# Editing a nanobody against a DUF2249 protein

The target was a DUF2249 domain-containing protein from Mesorhizobium: MEDSMGGKARTNLQGRMAEPYDVRRLHPAKKQSAVMSMFDSLEPGHAISVVLDFDPARLKRRFEAFFADDFTWICLELGPREWLVEIGRRKPAR

The starting binder was a 125-residue nanobody: QVQLVESGGGSVQAGGSLRLSCAASGKTSDIDIVGWFRQAPGKEREGVAALDIDIGFKYYADSVKGRFTVSLDNAKNTVYLQMNSLKPEDTALYYCAAWLPDSSTSPGSSVYSYWGQGTQVTVSA

Modelled complex:
């Protein structure tokens, strides 16, 4: 497993933000599943930033279908050539 | 239009297994995700497992991880939920649901547009 640490996050918090995960070099068929798998592995309260070379609207709907209200979604760069999205995993509201 | 029919429910003793089927008919080539949900009496419906047919991603709720497996038979347009090591708390009415990528979505509501009528699973101690 390899995380790409290239790029720049919109919010830079010391010790909390990793470099964005860049899917542009992944096989097209694996891009969306890679992002979803990374999110599914996050601890609650943590976030990832991802760089995408496709419109993320459909990916966001997949997140809604799988994770319901358990995620946050902040689009930091809006395309049309690349998108930077921060995806956070909410803590359980017990 | 898509129609979903669940089958395979029944009664089983704790520790037993059941396999649920979700048979899809109609315009099934547009389905990207099939989700399995359950609802026990007096409780809210909860997501159990889901399979993204388009990208191959599978999801399981923590309460069923390691015990339940979702799979697809493309030839039969059928998604299965294999349920092993069943517990009394798995007792519920089980539904399958389908998500199509061009469906409109509402924040805070289910994005699944088509639902089956449900199949009952009862697990006795």
């Amino acid at each position: 497993m390899e995380d790409s640490m290239g790029g720049k996050a919109r919010t830079n918090l010391q010790g909390r933000m990793a470099e964005p995960y860049d899917v542009r070099r992944l096989h097209p068929a694996k891009k969306q599943s890679a992002v979803m798998s990374m999110f599914d592995s996050l601890e609650p309260g943590h976030a990832i930033s991802v760089v995408l070379d496709f419109d993320p609207a459909r990916l966001k709907r997949r997140f809604e279908a799988f994770f319901a209200d358990d995620f946050t979604w902040i689009c930091l760069e809006l395309g049309p050539r690349e998108w930077l999205v921060e995806i956070g995993r909410r803590k359980p509201a017990r | 239009q898509v129609q979903l029919v669940e089958s395979g429910g029944g009664s089983v003793q704790a520790g037993g297994s059941l396999r649920l089927s979700c048979a899809a008919s109609g315009k099934t080539s547009d389905i990207d995700i099939v989700g399995w949900f359950r609802q026990a009496p007096g409780k809210e419906r909860e997501g159990v497992a889901a399979l993204d047919i388009d990208i191959g991603f599978k999801y399981y709720a923590d309460s069923v991880k390691g015990r339940f497996t979702v799979s697809l038979d493309n030839a039969k347009n059928t998604v299965y939920l294999q349920m092993n090591s069943l517990k009394p708390e798995d007792t519920a009415l089980y539904y399958c649901a389908a998500w199509l990528p061009d469906s409109s979505t509402s924040p805070g509501s289910s994005v699944y547009s088509y639902w089956g009528q449900g199949t009952q699973v009862t697990v006795s101690a």

The site was largely helical. Target F66 lay against binder I33 in CDR1 and A50, D52, F57 and Y59 in CDR2, while target R62 formed salt bridges with binder D32, D52 and D54. CDR2 also reached the helix bearing target M36, and CDR3 lay along target residues from R58 to A65. Numbering is sequential along each chain and follows no antibody scheme.

Structures and outcomes alike came from a predictive model, with nothing measured in the laboratory. Each design was compared with the best so far, called the working design.

## Y59I and Y112L

Combining Y59I with Y112L was predicted to be damaging. Binder Y59 had rested against target F66 and F67, and binder Y112 had hydrogen-bonded to the backbone of target A65. The edited nanobody could not be placed reliably. Loss of aromatic packing was a possible cause, though neither edit was isolated.

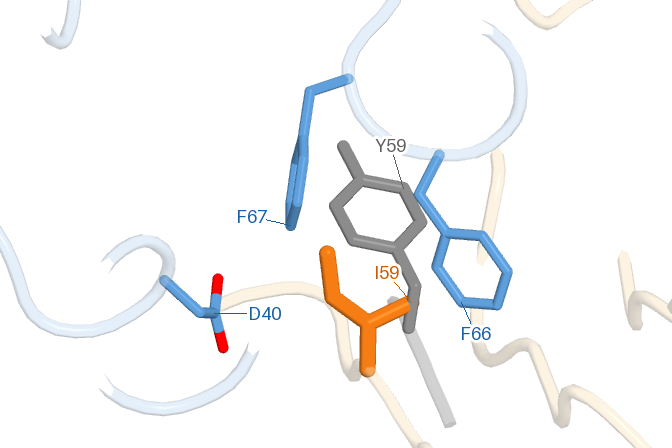
Y59I beside target D40, F66 and F67, with the old side chain gray, the new one orange and target residues blue. Only one of the repeated predictions is pictured each time, with dashes for its possible hydrogen bonds; some don't hold up in repeat predictions, and the text doesn't count them.

## A50V

With A50V, the modelled interaction got weaker. The alanine's methyl group had touched target F66, and the valine design had no dependable binding position. A branched side chain may have been too bulky so close to that ring.

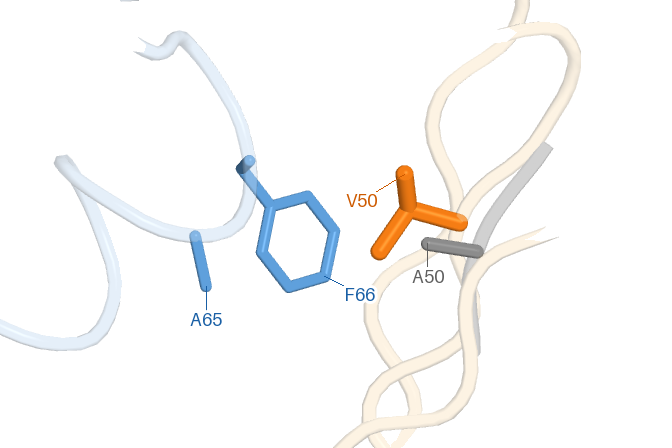
A50V beside target A65 and F66.

## I33S and Y112Q

The design carrying I33S and Y112Q was less likely to bind, by the model. Binder I33 had packed against target R62 and F66, and binder Y112 against target A65. No clear arrangement of the complex emerged, perhaps because both edits exchanged packing surface for smaller polar groups.

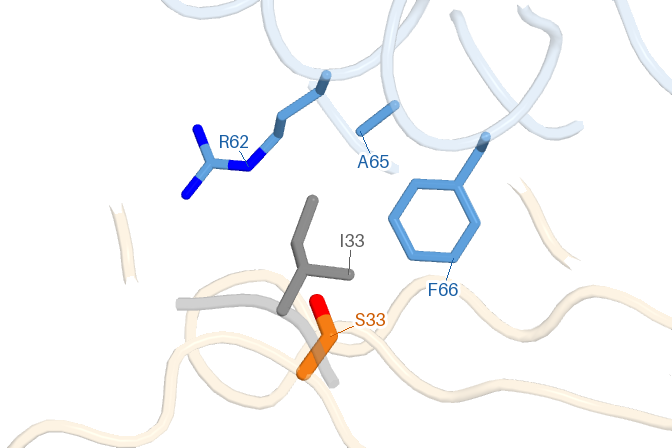
I33S beside target R62, A65 and F66.

## W99D and Y112V

W99D with Y112V was predicted to be tolerated, but was not kept. The tryptophan had lain against target R61 and R62, and the tyrosine against target A65. Neither replacement made a steady contact, and binder P101 and V111 also lost packing, while binder D52 gained some against target R62. This suggested that the starting design depended little on these CDR3 contacts.

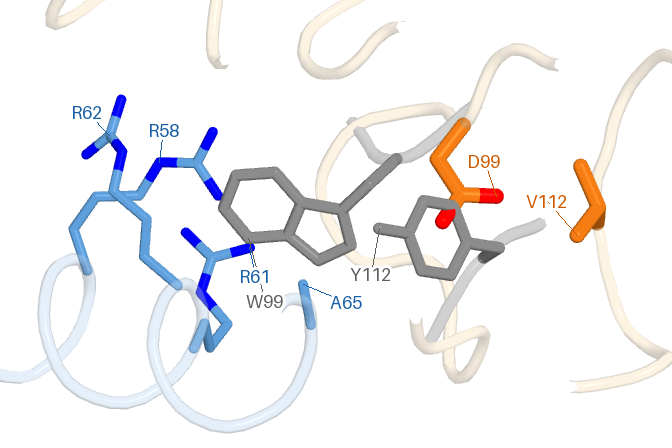
W99D and Y112V with target R58, R61, R62 and A65.

## I33A and F57M

Together, I33A and F57M left the modelled interaction about the same, and the working design stood. Alanine lost the isoleucine's contact with target R62 and only grazed F66. Methionine touched target S33 and M36, where phenylalanine had spanned M36, S37, D40, F66 and F67. The result could have reflected two neutral edits or two opposing effects.

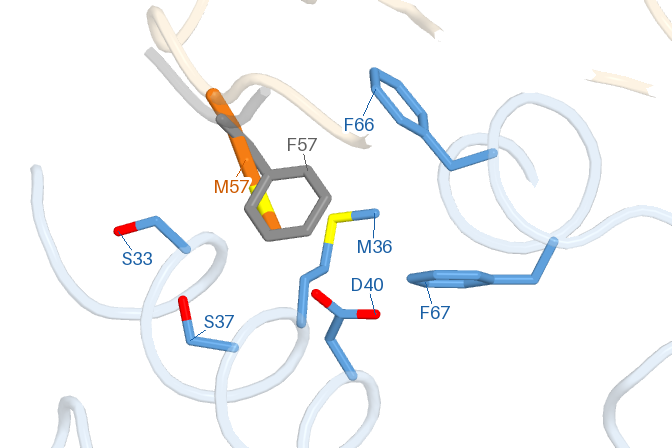
F57M with target S33, M36, S37, D40, F66 and F67.

## D54W and F57Y

Pairing D54W with F57Y was predicted to be severely damaging. The first edit removed the charge that had paired with target R62, and the second added a hydroxyl to the ring lying against target M36, F66 and F67. Both added bulk, so crowding was plausible, but no reliable complex was available to show it.

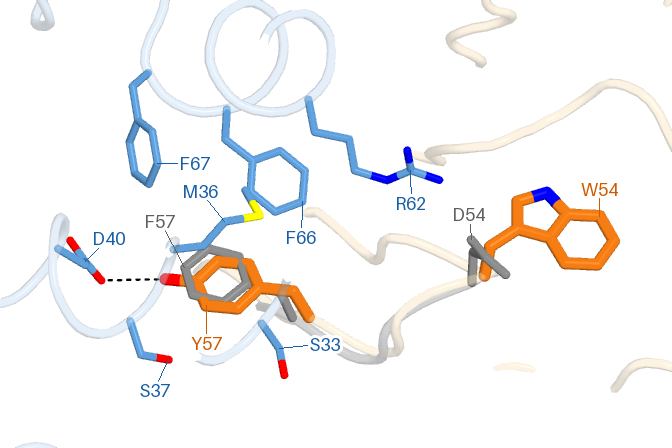
F57Y and D54W near target M36, R62, F66 and F67.

## I33Y and S103Q

I33Y and S103Q made binding about as likely as before, by the model, and were not retained. Tyrosine kept the contacts with target R62 and F66 and added A65, while binder position 103 stayed without a steady partner. Losses elsewhere may have offset the added packing: binder D32 lost its salt bridge, P101 its packing and Y112 its hydrogen bond.

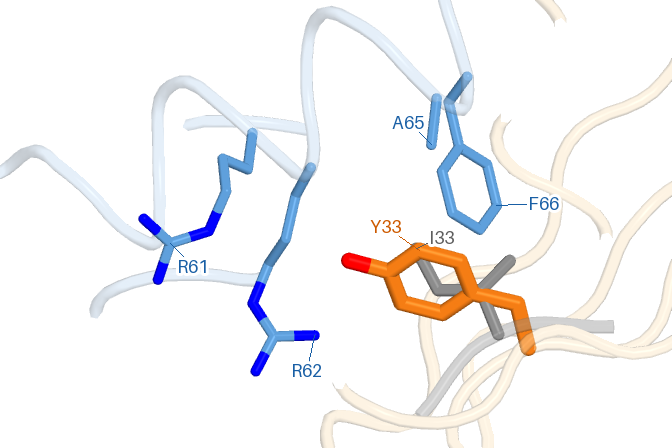
I33Y beside target R61, R62, A65 and F66.

## F57M

On its own, F57M was predicted to be advantageous, and it entered the working design. Methionine held target M36, D40 and F66 while giving up S37 and F67. Elsewhere, binder D102 gained a salt bridge to target R58, and binder D32 and W99 gained packing against target R62 and A65, respectively, although binder I55 left target Q32.

A flexible, nonpolar chain may have let the nanobody settle better than a rigid ring did. The result also implied that I33A had cancelled this benefit earlier.

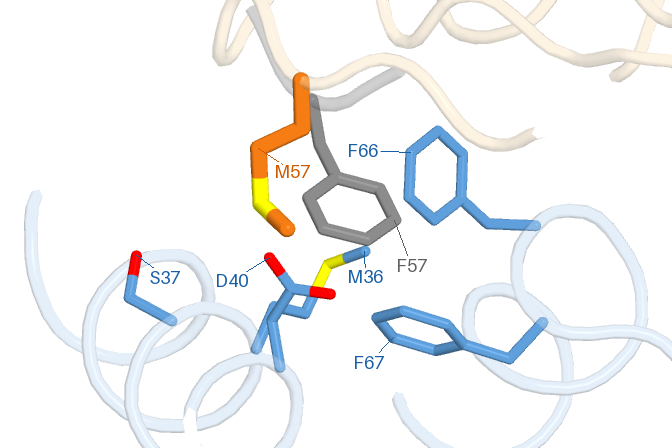
F57M with target M36, S37, D40, F66 and F67, the old binder overlaid on the new pose.

## K58W and T105P

After K58W and T105P, the modelled interaction got stronger, and both were carried forward. Binder position 58 only brushed target F66 before and after, and binder position 105 had no lasting contact in either form. The contacts did not explain the gain, though proline might have steadied CDR3.

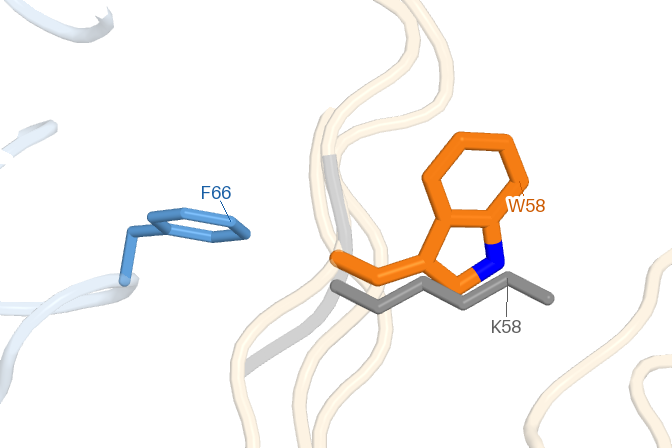
K58W beside target F66.

## A50P and P101N

A50P with P101N made the nanobody far less likely to bind, by the model. Binder P50 still touched target F66. Binder N101 hydrogen-bonded to target R58, replacing the proline's packing there and its backbone hydrogen bond to target R61. Other contacts shifted, with binder I55 leaving target S33 and M36. Adding one proline and removing another may have reshaped the loops.

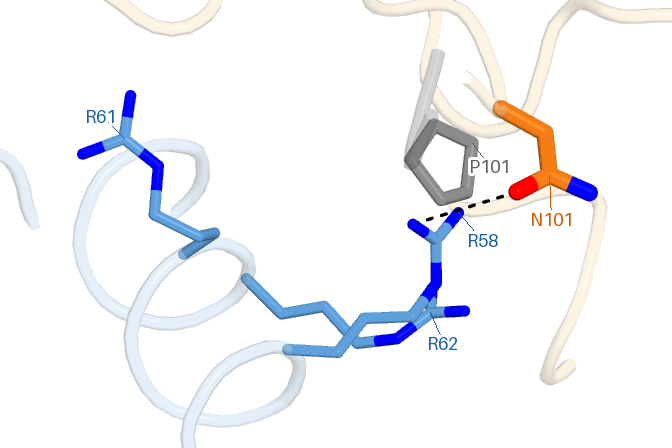
P101N beside target R58, R61 and R62.

## M57F and D102E

The modelled interaction got much weaker with M57F and D102E. The restored ring reached target S37 and F67 but lost D40, and neither acid at binder position 102 held a steady contact in this comparison. Binder I55 left target M36, and binder Y59 lost a hydrogen bond to target D70, suggesting that the ring disturbed its neighbours.

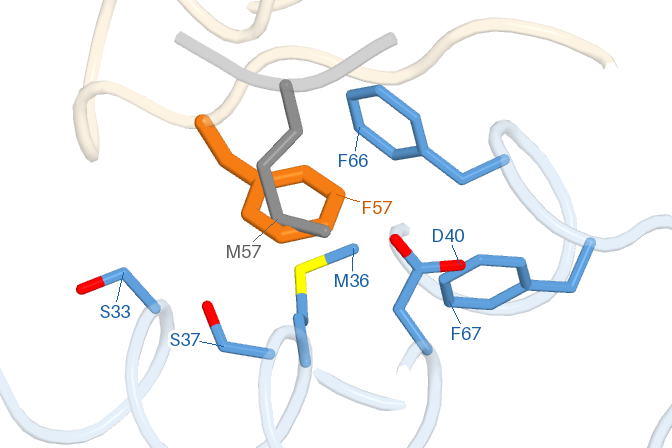
M57F with target S33, M36, S37, D40, F66 and F67.

## A50I and L51I

A50I and L51I were predicted to be damaging as a pair. Binder position 50 still packed against target F66, and position 51 still skimmed it. However, binder I33 lost target F66 and binder Y59 lost target F67. As with A50V, extra bulk may have kept the surfaces from closing.

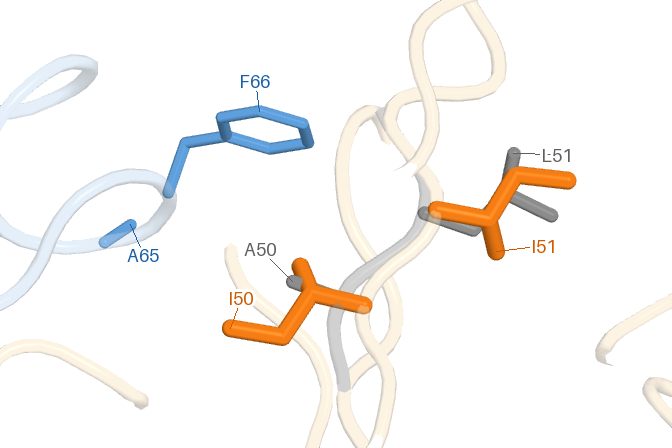
A50I and L51I beside target A65 and F66.

## D32L and I55V

With D32L and I55V, binding became less likely, by the model. Leucine could not replace the aspartate's salt bridge and scarcely reached target R62. The shorter valine kept target S33 but lost M36 and R62. Either the missing charge or the reduced reach could have been responsible.

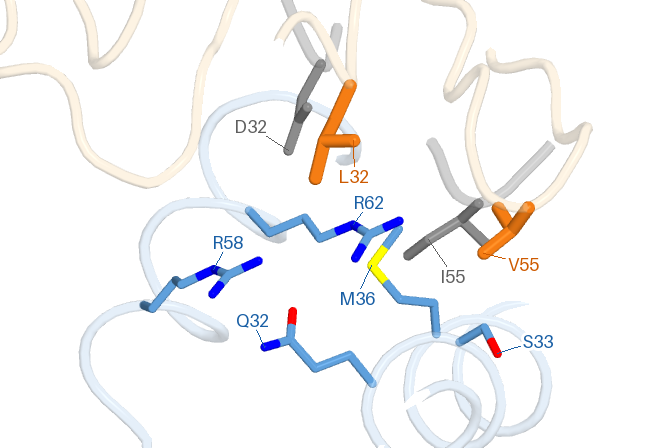
I55V and D32L with target Q32, S33, M36, R58 and R62.

## L51F and D52E

L51F with D52E weakened the modelled interaction. Binder position 51 remained at the margin of target F66, and glutamate preserved the aspartate's contacts with target R62 and F66. Nearby, binder D54 lost its salt bridge, D32 its packing against target R62, and I55 its contact with target M36. The longer acid may have displaced the arginine, or the new ring may have shifted CDR2.

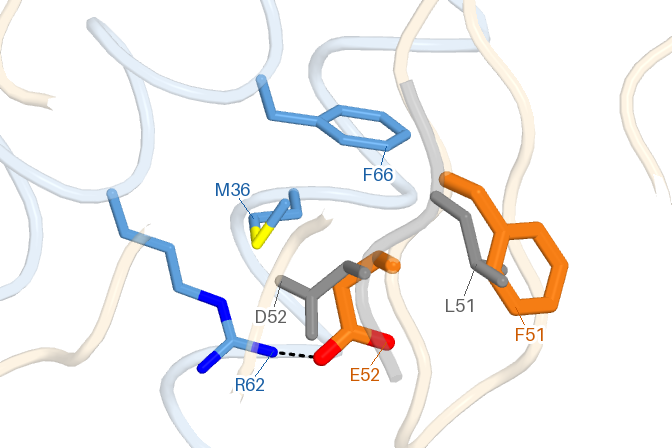
D52E and L51F beside target M36, R62 and F66.

## I33F and A50W

Introducing I33F and A50W was predicted to be highly damaging. Both original side chains had lain against target F66, and the model found no convincing placement afterwards. Because a ring at binder position 33 had been tolerated earlier, tryptophan in the alanine's small space was the likelier cause.

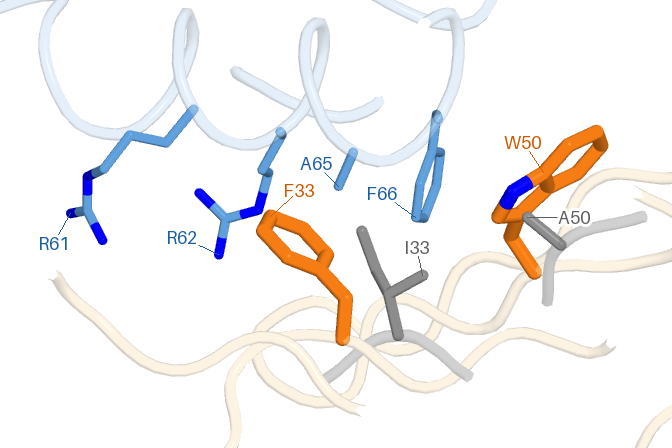
I33F and A50W with target R61, R62, A65 and F66.

## L51F and Y112V

The design with L51F and Y112V was far less likely to bind, by the model. Binder L51 had hardly touched target F66, whereas binder Y112 had packed against and hydrogen-bonded to target A65. The new complex was too uncertain to interpret. Y112V had appeared in a tolerated pair, which cast suspicion on L51F, although the working design had since changed.

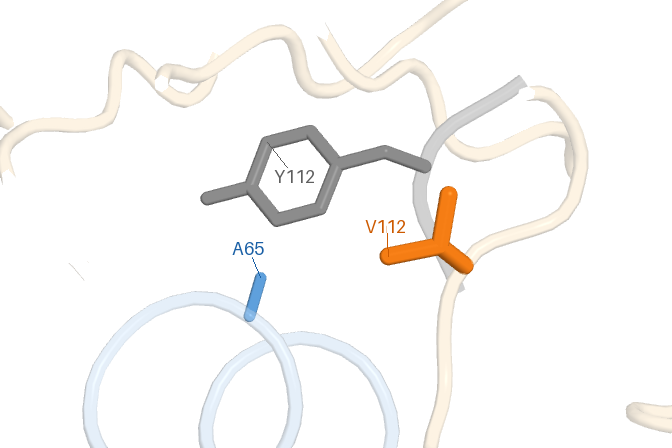
Y112V beside target A65.

## D54Q and S103A

D54Q with S103A was predicted to be advantageous, and both joined the working design. Glutamine gave up the salt bridge to target R62 for a glancing contact, and binder position 103 still had no steady partner. The contacts offered no clear reason for the gain. With binder D32 and D52 already paired to that arginine, another acid may have been unnecessary.

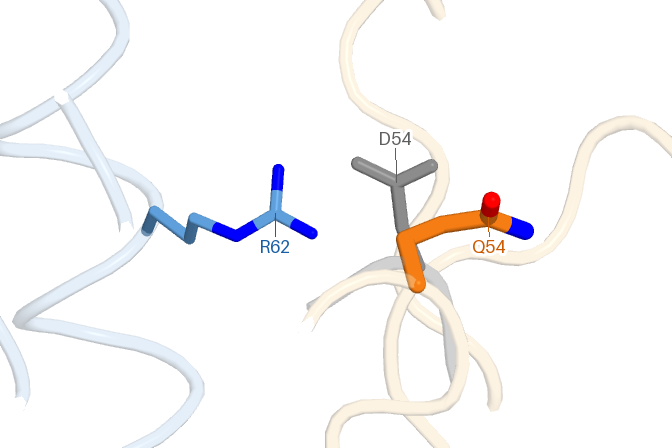
D54Q beside target R62.

## M57F

M57F alone made the modelled interaction much weaker. Phenylalanine kept all of the methionine's partners and added target F67. Yet binder D32 lost packing against target R62, binder I55 left target M36, and binder Y59 lost its hydrogen bond to target D70. The ring appeared to gain its own contact at the expense of the surrounding fit.

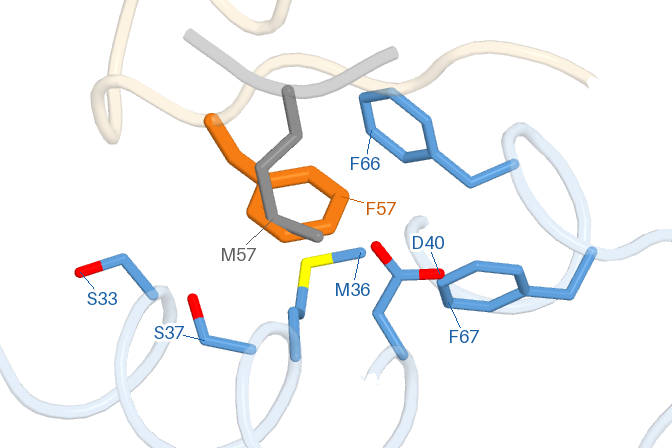
M57F among target S33, M36, S37, D40, F66 and F67.

## M57F and Y112W

Combining M57F with Y112W was predicted to be strongly damaging. Tryptophan still packed against target A65 but lacked the tyrosine's hydrogen bond. Phenylalanine again added target F67, while binder I55 and Y59 parted from target M36 and D70, respectively. Given its effect alone, M57F could have accounted for the decline.

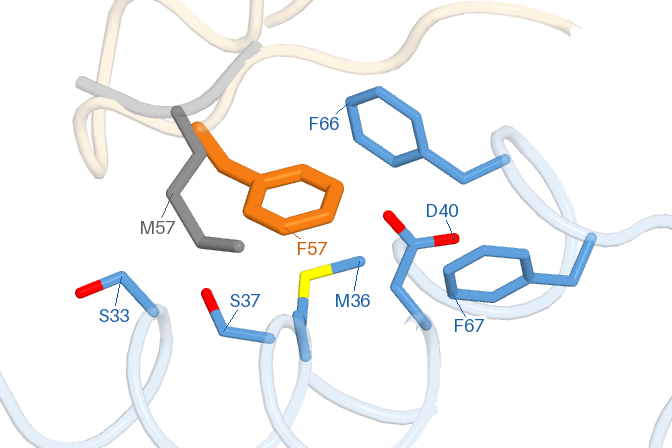
M57F near target M36, D40, F66 and F67, the old binder overlaid on the new pose.

## The design with D54Q, F57M, K58W, S103A and T105P

The best design carried these five edits: QVQLVESGGGSVQAGGSLRLSCAASGKTSDIDIVGWFRQAPGKEREGVAALDIQIGMWYYADSVKGRFTVSLDNAKNTVYLQMNSLKPEDTALYYCAAWLPDASPSPGSSVYSYWGQGTQVTVSA

By the model, it was far more likely to bind than the starting nanobody, and its interface was predicted with confidence.

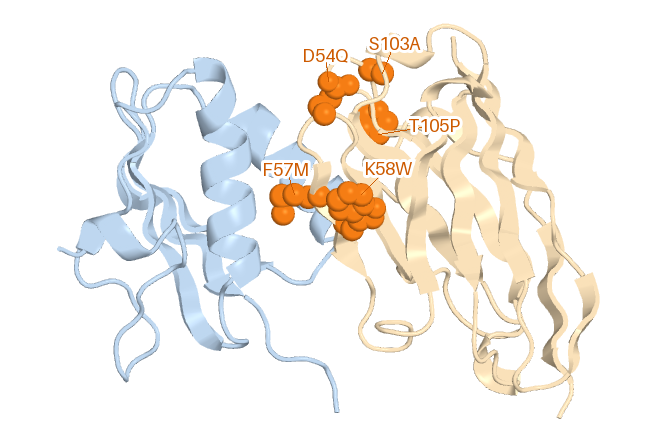
The whole final complex, with the target pale blue, the binder pale orange and side chains that differ from the start as orange spheres.

## What the target wanted from a binder

The predictions favored close nonpolar packing around target F66 and M36, supplied by binder I33, A50, I55, M57 and Y59. The clearest preferences were for flexible methionine over phenylalanine at binder position 57, and for small alanine at position 50, where every design with a replacement fared worse.

At target R62, they favored keeping the short acids D32 and D52 on the binder, while binder position 54 could be neutral. CDR3 covered target R58, R61, E64 and A65, though binder W99 and Y112 had been replaceable in the starting design. K58W with T105P, and D54Q with S103A, helped as pairs whose individual contributions remained unknown.

The changes to avoid, by the model, were a ring at binder position 57, added bulk at position 50 and, less certainly, phenylalanine at position 51. Several poorer designs kept their contacts at the edited position but lost neighbouring ones, so the favored side chains were those that left binder I55 against target M36 and binder Y59 against target F67 and D70.